A nanobody against a DUF1330 domain-containing protein

The starting design was a nanobody that sat across a helix and the neighbouring strands of its target, a DUF1330 domain-containing protein from Alphaproteobacteria. Every structure and binding outcome here came from computer prediction, and none was measured.

Target sequence: MVVYVVGQARVNEADGFKKYSETVAGLAEKFGGKLIAAGSSEKKVVIEGEQFADGKVVIFQYPSMEAYQEYVASAKYQEGKAHRINSGSLDVCVIPSVD

Starting nanobody: QVQLQESGGGLVQAGGSLRLSCAASGNTFGLRFAGWYRQAPGKERELVASILAEGFTDYADSVKGRFTISRDNAKNTVYLQMNSLKPEDTAVYYCAAGRGDGPFLDLSDEDAYDYWGQGTQVTVSS

Predicted starting complex, target first:
Amino acid sequence: MVVYVVGQARVNEADGFKKYSETVAGLAEKFGGKLIAAGSSEKKVVIEGEQFADGKVVIFQYPSMEAYQEYVASAKYQEGKAHRINSGSLDVCVIPSVD
Amino acid sequence: QVQLQESGGGLVQAGGSLRLSCAASGNTFGLRFAGWYRQAPGKERELVASILAEGFTDYADSVKGRFTISRDNAKNTVYLQMNSLKPEDTAVYYCAAGRGDGPFLDLSDEDAYDYWGQGTQVTVSS
């Protein structure tokens, strides 16, 4: 079952998120992850509410929950996460496809 | 080390077209996003277009519908096709590239990019 991964990042220190980005470069693809949508703060249009006001939102598709779980559990992902943990926040949830 | 070399600039009449190329050489492993910037005399350098490894593109409002960014991964080359050129498109055009996955990076922030070309002049005459 295809799943969608929704993430919102708020960056306080650009260097940590840059290093995270470098560490995990191309890693999602190895687990079947595919970028579906991305909204920088300049391109994202907030219609209602405040929780999306200042973050950058991305949506990835993975072929299954298990594939995404393997990605997150990978050593390379965990190394990347360590670079960003003190440089901002990343809120992530996974939702199933309706199909 | 990565080196970026622009080519394809020149003089063109308004309404004309140019295609800029940006070839990357050296250790290109991990270069996953690129952008074209331009700087007109007396103005700040501005992002014109950006492209992610996943194929997502973004454009400045002033060039949407006229410019197209693309890439050829086999050649480590990024292109900017510029159609319907206007005198206000006159500028030095710079390519830039960066390591890492770009979705969480602000590609309008010049500090996101790790490497820059030397620039190529585009002049659009009326």
């Amino acid at each position: 079952m295809v799943v969608y991964v929704v993430g919102q990042a708020r960056v306080n220190e650009a260097d940590g998120f840059k290093k995270y980005s470098e560490t995990v470069a191309g890693l999602a693809e190895k687990f079947g992850g595919k970028l579906i949508a991305a909204g920088s703060s300049e391109k994202k249009v907030v219609i209602e509410g405040e929780q999306f006001a200042d973050g950058k939102v991305v949506i990835f598709q993975y072929p299954s929950m298990e594939a995404y779980q393997e990605y997150v559990a990978s050593a390379k992902y965990q190394e990347g996460k360590a670079h960003r943990i003190n440089s901002g926040s990343l809120d992530v949830c996974v939702i199933p496809s309706v199909d | 080390q990565v080196q970026l070399q622009e080519s394809g600039g020149g003089l063109v009449q308004a309404g004309g077209s140019l295609r800029l190329s940006c070839a990357a050489s050296g250790n290109t492993f991990g270069l996953r996003f690129a952008g074209w910037y331009r700087q007109a005399p007396g103005k700040e350098r501005e992002l014109v277009a950006s492209i992610l490894a996943e194929g997502f593109t973004d454009y400045a409002d002033s060039v949407k519908g006229r410019f197209t960014i693309s890439r050829d991964n086999a050649k480590n080359t990024v292109y900017l096709q510029m159609n319907s050129l206007k005198p206000e498109d006159t500028a030095v055009y710079y390519c830039a590239a960066g390591r890492g996955d770009g979705p969480f990076l602000d590609l309008s922030d010049e500090d996101a990019y790790d490497y820059w070309g030397q620039g190529t002049q585009v002049t659009v005459s009326s």

Numbering runs sequentially along each chain, without an antibody scheme. The binder's CDR3 made most of the contacts. Its Asp101 hydrogen-bonded to target Ser21 and Gly26, Phe104 rested on target Ala9, Val58 and Leu90, and Asp114 formed a salt bridge with target Lys18. In CDR1, Arg32 paired with target Glu29, while CDR2 lay against the strand carrying target Leu35. A script chose the mutations, applying each set to the best design so far, which I will call the working design.

In the first step, with the starting design as the baseline, Phe56Leu raised predicted affinity. In CDR2, the phenylalanine had covered target Leu35, Ile36 and Ala37, whereas leucine kept only Leu35. The smaller hydrophobic group may have fitted more comfortably, though the contacts alone did not explain the gain. This became the working design.

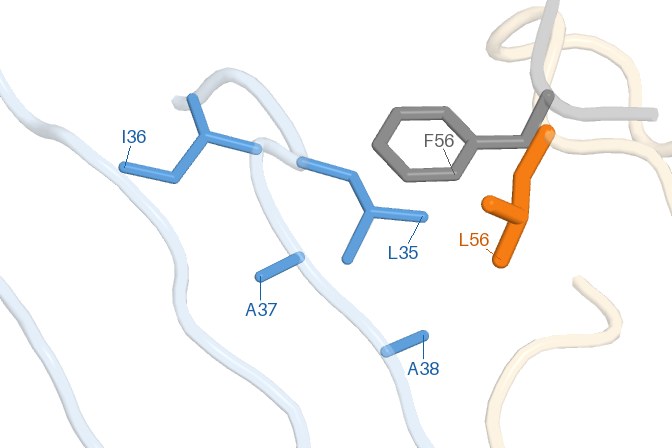
Phe56Leu beside target Leu35, Ile36, Ala37 and Ala38, with the old side chain gray, the new one orange and the target's residues blue. Dashes in these pictures mark polar contacts in a single prediction; some don't hold up in repeat predictions, and the text doesn't count them.

Gly102Phe/Asp106Leu/Ala112Leu/Asp114Lys seemed to diminish predicted affinity sharply, and was discarded. The model could not place this CDR3 variant reliably. Lysine at 114 would have replaced an attraction to target Lys18 with a repulsion, but any of the mutations could have contributed.

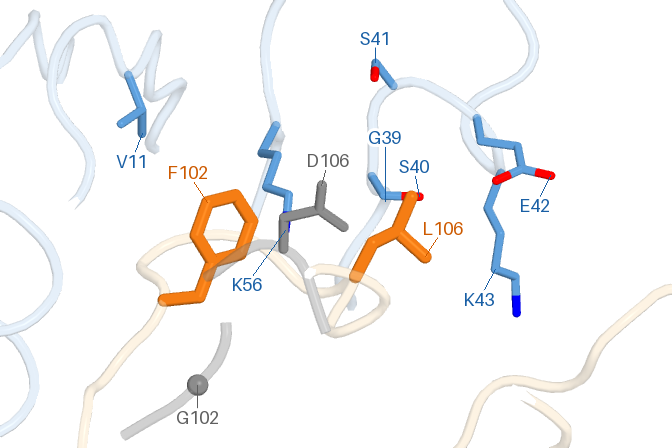
Asp106Leu and Gly102Phe laid onto the earlier design's pose, with target Val11, Gly39 to Lys43, and Lys56.

One would expect the next variant, Phe33Leu/Leu56Ile, to bind far more weakly than the working design, so it was dropped. Phe33 in CDR1 had only grazed target Lys18, and Leu56 had leaned on target Leu35. With no dependable model of the new complex, the cause stayed open.

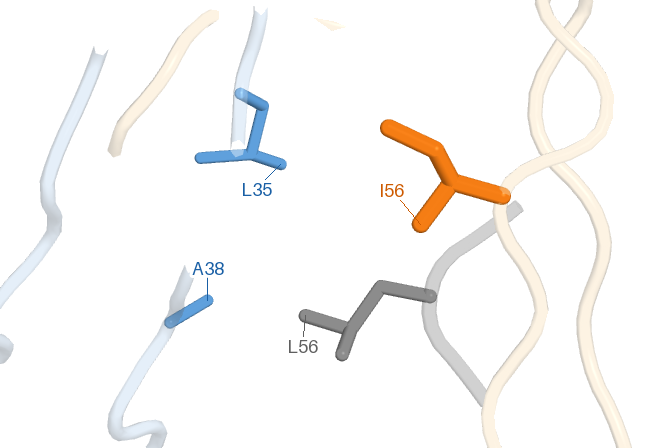
Leu56Ile with target Leu35 and Ala38.

Against the same baseline, Asp106Asn lowered predicted affinity and was not kept. This CDR3 aspartate had brushed target Lys56, while asparagine found no lasting partner. The negative charge perhaps offered a loose attraction to the lysine.

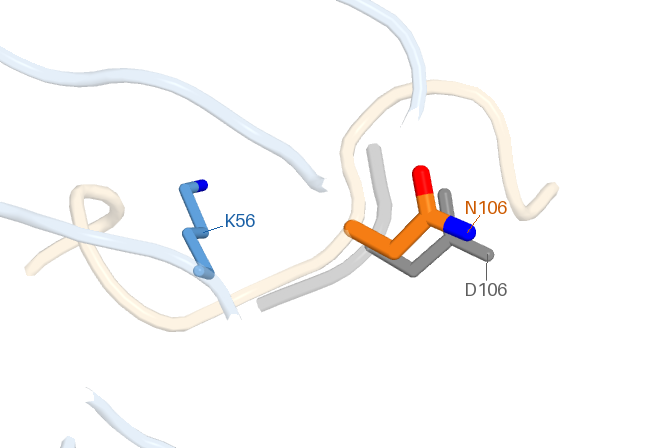
Asp106Asn with target Lys56.

Phe33Trp/Asp58Gly/Gly98Asn/Gly100Glu appeared to cut computed affinity severely and was set aside, its placement uncertain. It removed the salt bridge from CDR2's Asp58 to target Lys43. It also enlarged two CDR3 glycines beside the target's helix, putting an acid near target Glu22, so crowding or repulsion was plausible.

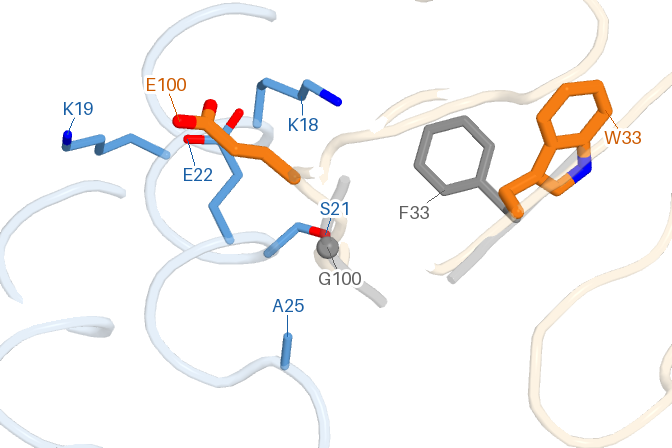
Gly100Glu and Phe33Trp laid onto the earlier design's pose, with target Lys18, Lys19, Ser21, Glu22 and Ala25.

The Leu56Phe/Gly102Phe/Pro103Leu/Leu107Gly variant was expected to bind more weakly than the working design, which stayed in place. Leu103 reached target Tyr20 and Phe60, beyond the proline's light contacts. However, binder Arg99 and Leu105 lost their backbone hydrogen bonds to target Lys18 and Lys56, and the earlier improvement at 56 was undone. Those costs may have outweighed the new packing.

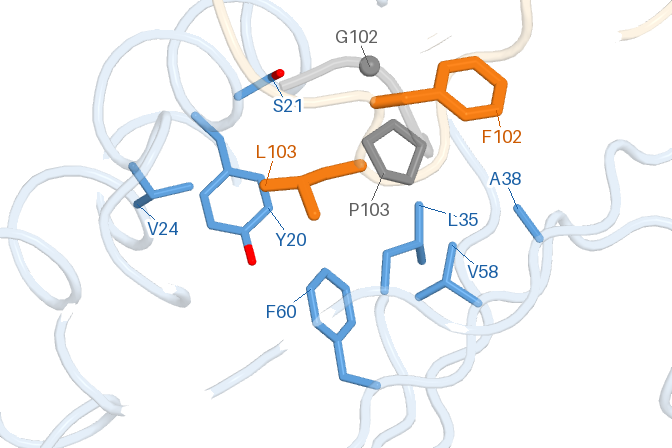
Pro103Leu and Gly102Phe with target Tyr20, Ser21, Val24, Leu35, Val58 and Phe60.

Relative to the working design, Asp101Glu/Pro103Ser/Phe104Trp/Asp114Leu lowered predicted affinity greatly and went no further. No credible binding arrangement emerged. The set altered Asp101's grip on the helix, Phe104's fit against the strands and the salt bridge to target Lys18 all at once, so their effects could not be separated.

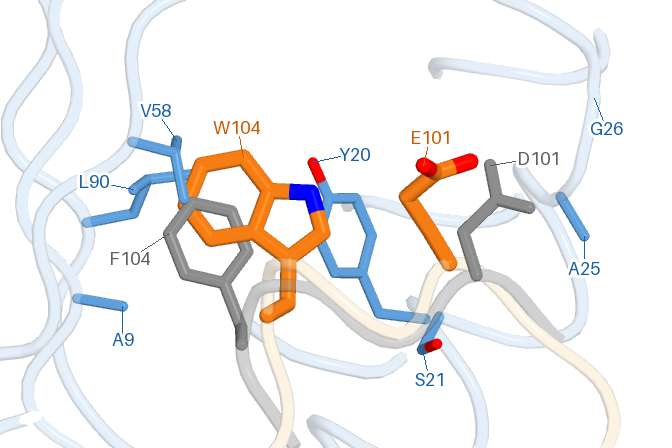
Phe104Trp and Asp101Glu with target Ala9, Tyr20, Ser21, Ala25, Gly26, Val58 and Leu90.

Arg99Gln/Asp101Gly/Leu105Gly/Asp114Thr seemed to diminish modelled affinity steeply and was also dropped, with the complex left unresolved. Asp101 had held target Ser21 and Gly26, and Leu105 had lain against target Lys18 and Ser21. Glycines would have removed those side chains and probably loosened CDR3.

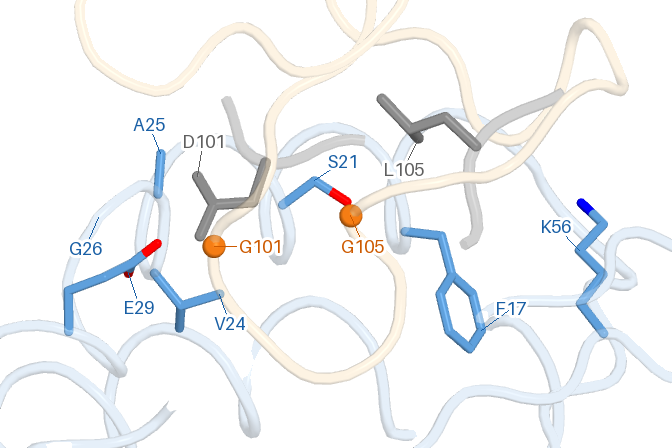
Asp101Gly and Leu105Gly with target Phe17, Ser21, Val24, Ala25, Gly26, Glu29 and Lys56.

One would expect Arg32Asn/Glu54Tyr/Asp58Glu/Arg99His to bind much less tightly than the working design, and it was rejected. The original residues had contacted target Ala25, Leu35, Lys43 and Lys18, respectively. All three loops changed, and the prediction was too uncertain to show which mattered.

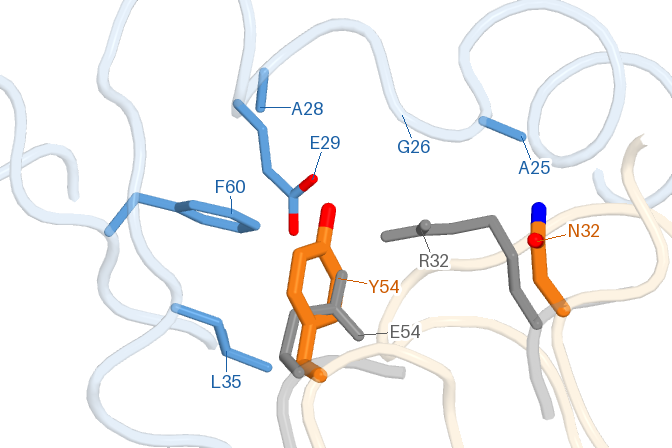
Glu54Tyr and Arg32Asn with target Ala25, Gly26, Ala28, Glu29, Leu35 and Phe60.

With the Phe56Leu design still the baseline, Ala53Pro/Pro103Trp/Asp111Arg/Ala112Tyr raised predicted affinity. Where Pro103 had made only glancing contact, tryptophan settled against target Ala28 and Phe60 and formed a backbone hydrogen bond to Lys56. Tyr112 traded alanine's backbone bond to target Lys18 for packing on Ala14 and Lys18. Arg111 skimmed those same residues, and Pro53 had no steady partner. The aromatic rings plausibly buried more nonpolar surface, although no mutation was tested alone. The whole set entered the working design.

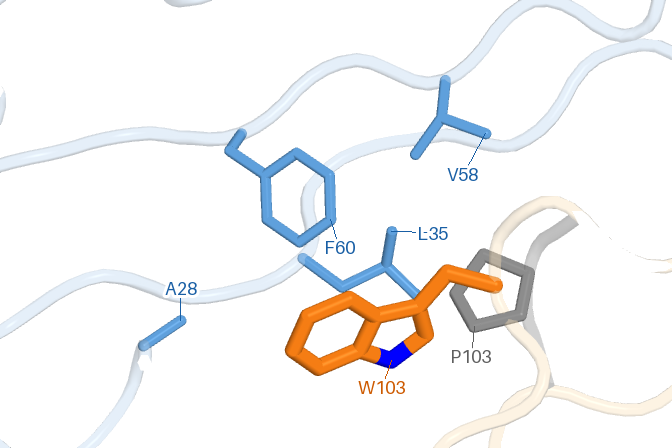
Pro103Trp with target Ala28, Leu35, Val58 and Phe60.

Arg32Ile seemed to diminish predicted affinity and was left behind. Arginine had lightly touched target Ala25 and Gly26, while isoleucine grazed only Ala25, and binder Asp101 lost its bond to Gly26. A branched hydrophobic residue may have suited this spot poorly, but such faint contacts gave little explanation.

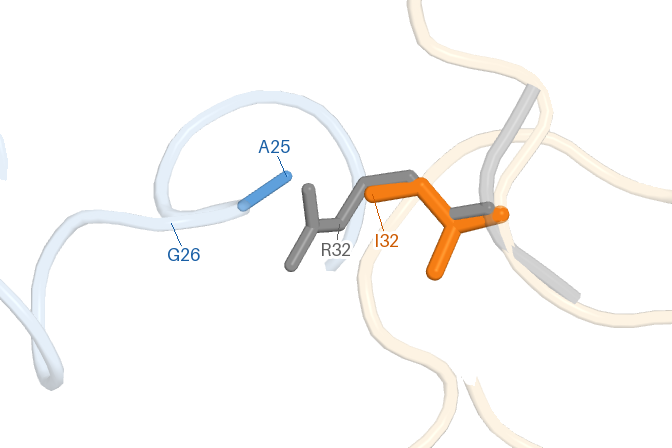
Arg32Ile with target Ala25 and Gly26.

The Asp114Asn variant was expected to bind about as tightly as the working design, and was not adopted. Aspartate had paired with target Lys18 while sitting close to the like charge of Glu22. Asparagine gave up the salt bridge and hydrogen-bonded to Glu22, apparently an even trade in this setting.

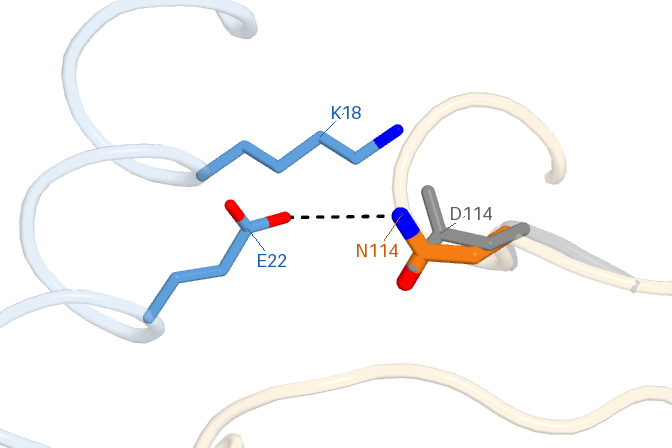
Asp114Asn with target Lys18 and Glu22.

Compared with the working design, Arg32Asn/Asp58Ser kept predicted affinity near baseline and was not carried forward. Asn32 drifted out of contact, and position 58 swapped a light touch on target Ser40 for one on Lys43. Binder Leu31 gained packing on target Ala25. Asp101 again lost its bond to Gly26, suggesting that this bond and both original side chains were dispensable here.

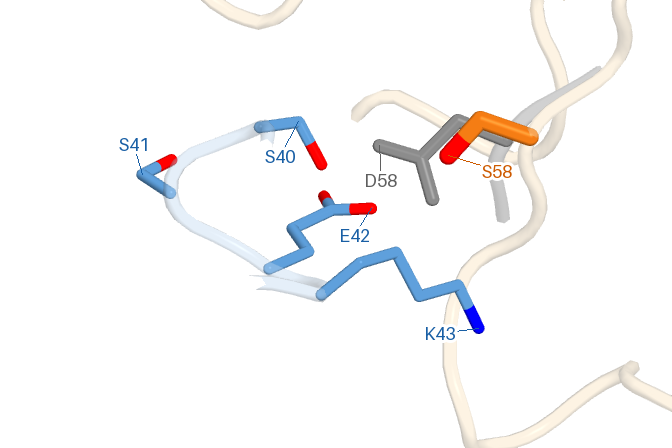
Asp58Ser with target Ser40, Ser41, Glu42 and Lys43.

Leu56Asp/Leu105Ile appeared to reduce computed affinity and was discarded. Asp56 gained a salt bridge to target Lys43 but left Leu35. Ile105 retained its contacts with target Phe17 and Lys56 but no longer lay against Ser21. The new charge pair presumably did not repay the lost packing.

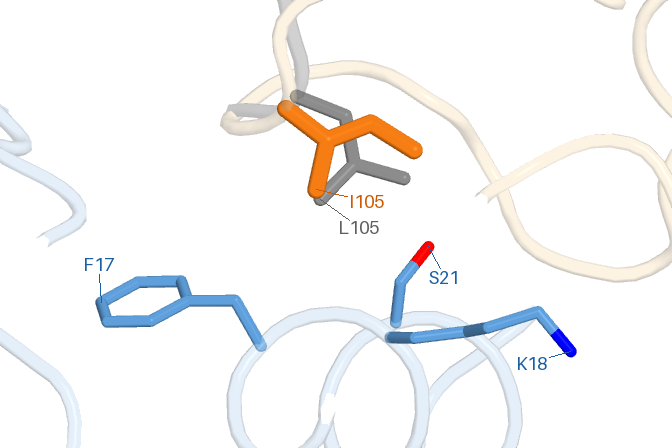
Leu105Ile with target Phe17, Lys18 and Ser21.

One would expect Glu54Gln/Arg111Ile to bind more tightly than the working design, which it replaced. Glu54 had simply rested on target Leu35. Glutamine packed against Lys34 too, and hydrogen-bonded to Glu29 and the backbone of Gly33 and Leu35. An amide can donate hydrogen bonds where a carboxylate cannot, which likely suited this acidic neighbourhood. Ile111 also sat more firmly on target Ala14 than arginine had, so either mutation could have helped.

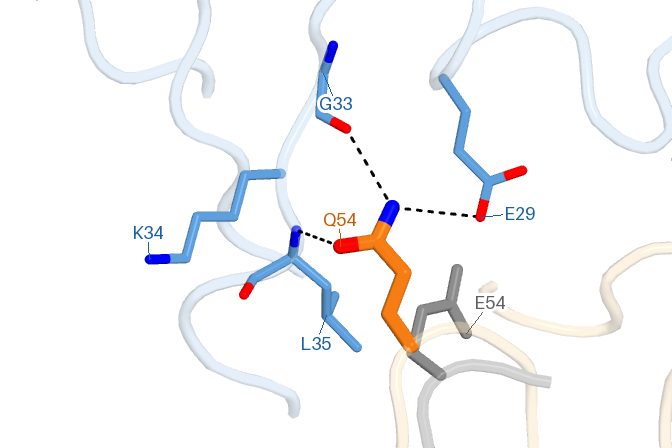
Glu54Gln with target Glu29, Gly33, Lys34 and Leu35.

From this new baseline, Pro53Arg/Tyr59His/Gly100Gln/Asp101Glu lowered predicted affinity greatly and was dropped. Gln100 pressed on target Ser21 and Glu22, and Glu101 kept contacts much like the aspartate's, but the binder shifted. His59 lacked tyrosine's backbone bond to target Lys43, and Gln54 lost its bonds to Glu29 and Gly33. Added bulk beside the helix may have displaced CDR2.

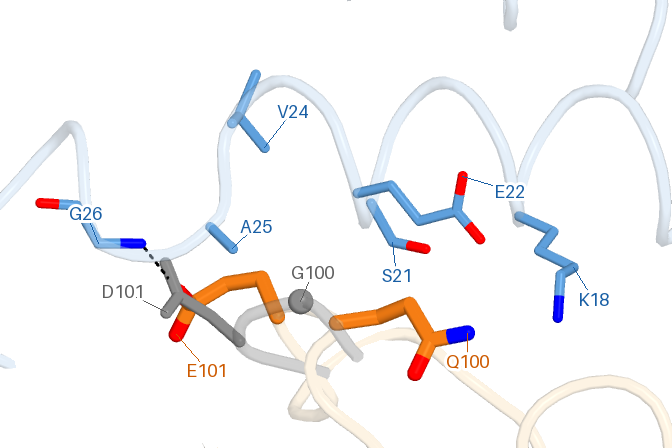
Asp101Glu and Gly100Gln with target Lys18, Ser21, Glu22, Val24, Ala25 and Gly26.

Trp103His/Leu105Val/Ser108Tyr/Ile111Met seemed to diminish predicted affinity sharply and was not retained. His103 abandoned target Ala28 and Leu35 for Tyr62, Tyr68 and Tyr71, while Val105 lost leucine's hold on Phe17 and Lys56. Tyr108 made only light contact, and Met111 stayed on target Ala14. The smaller residues at 103 and 105 perhaps let CDR3 slip from its seat.

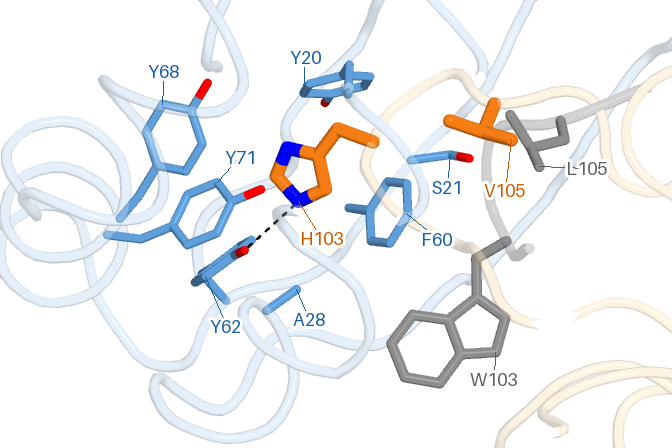
Trp103His and Leu105Val, with the old binder laid onto the new pose, beside target Tyr20, Ser21, Ala28, Phe60, Tyr62, Tyr68 and Tyr71.

Asp114Asn, applied to the updated working design, was expected to bind more weakly and was rejected. It again exchanged the salt bridge to target Lys18 for a hydrogen bond to Glu22. This time, binder Gln54 also lost its bonds to target Glu29 and Gly33, and Phe104 came off Phe60. The effect of the same local trade apparently depended on the rest of the interface.

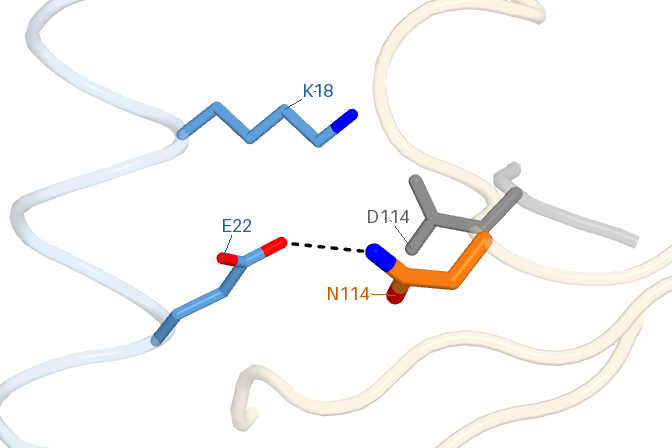
Asp114Asn with target Lys18 and Glu22.

The best design overall therefore carried Ala53Pro/Glu54Gln/Phe56Leu/Pro103Trp/Asp111Ile/Ala112Tyr. It was predicted to bind far better than the start, with moderate confidence in the modelled interface.

Final nanobody: QVQLQESGGGLVQAGGSLRLSCAASGNTFGLRFAGWYRQAPGKERELVASILPQGLTDYADSVKGRFTISRDNAKNTVYLQMNSLKPEDTAVYYCAAGRGDGWFLDLSDEIYYDYWGQGTQVTVSS

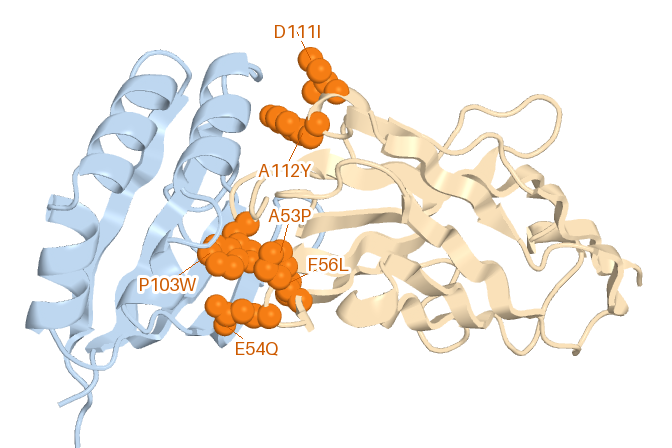
The whole final complex, with the target pale blue, the binder pale orange and the side chains that differ from the start as orange spheres.

For this target, the predictions favored a hydrophobic CDR3 core: Trp103 against target Ala28, Leu35 and Phe60, Phe104 on the strands around Val58, and Leu105 on Phe17 and Ser21. Around it, the best design had binder Asp101 bonded to the helix, Ile111 and Tyr112 covering target Ala14, and Asp114 facing target Lys18. In CDR2, the predictions favored a neutral hydrogen-bond donor at 54 near target Glu29 and leucine at 56 against Leu35. Much of this support came from grouped mutations. Single changes argued against isoleucine at 32 and against neutralizing Asp106 or, in the final design, Asp114. More tentatively, the predictions disfavored enlarging Gly100, shrinking Trp103 or Leu105, and giving up hydrophobic packing to gain a salt bridge.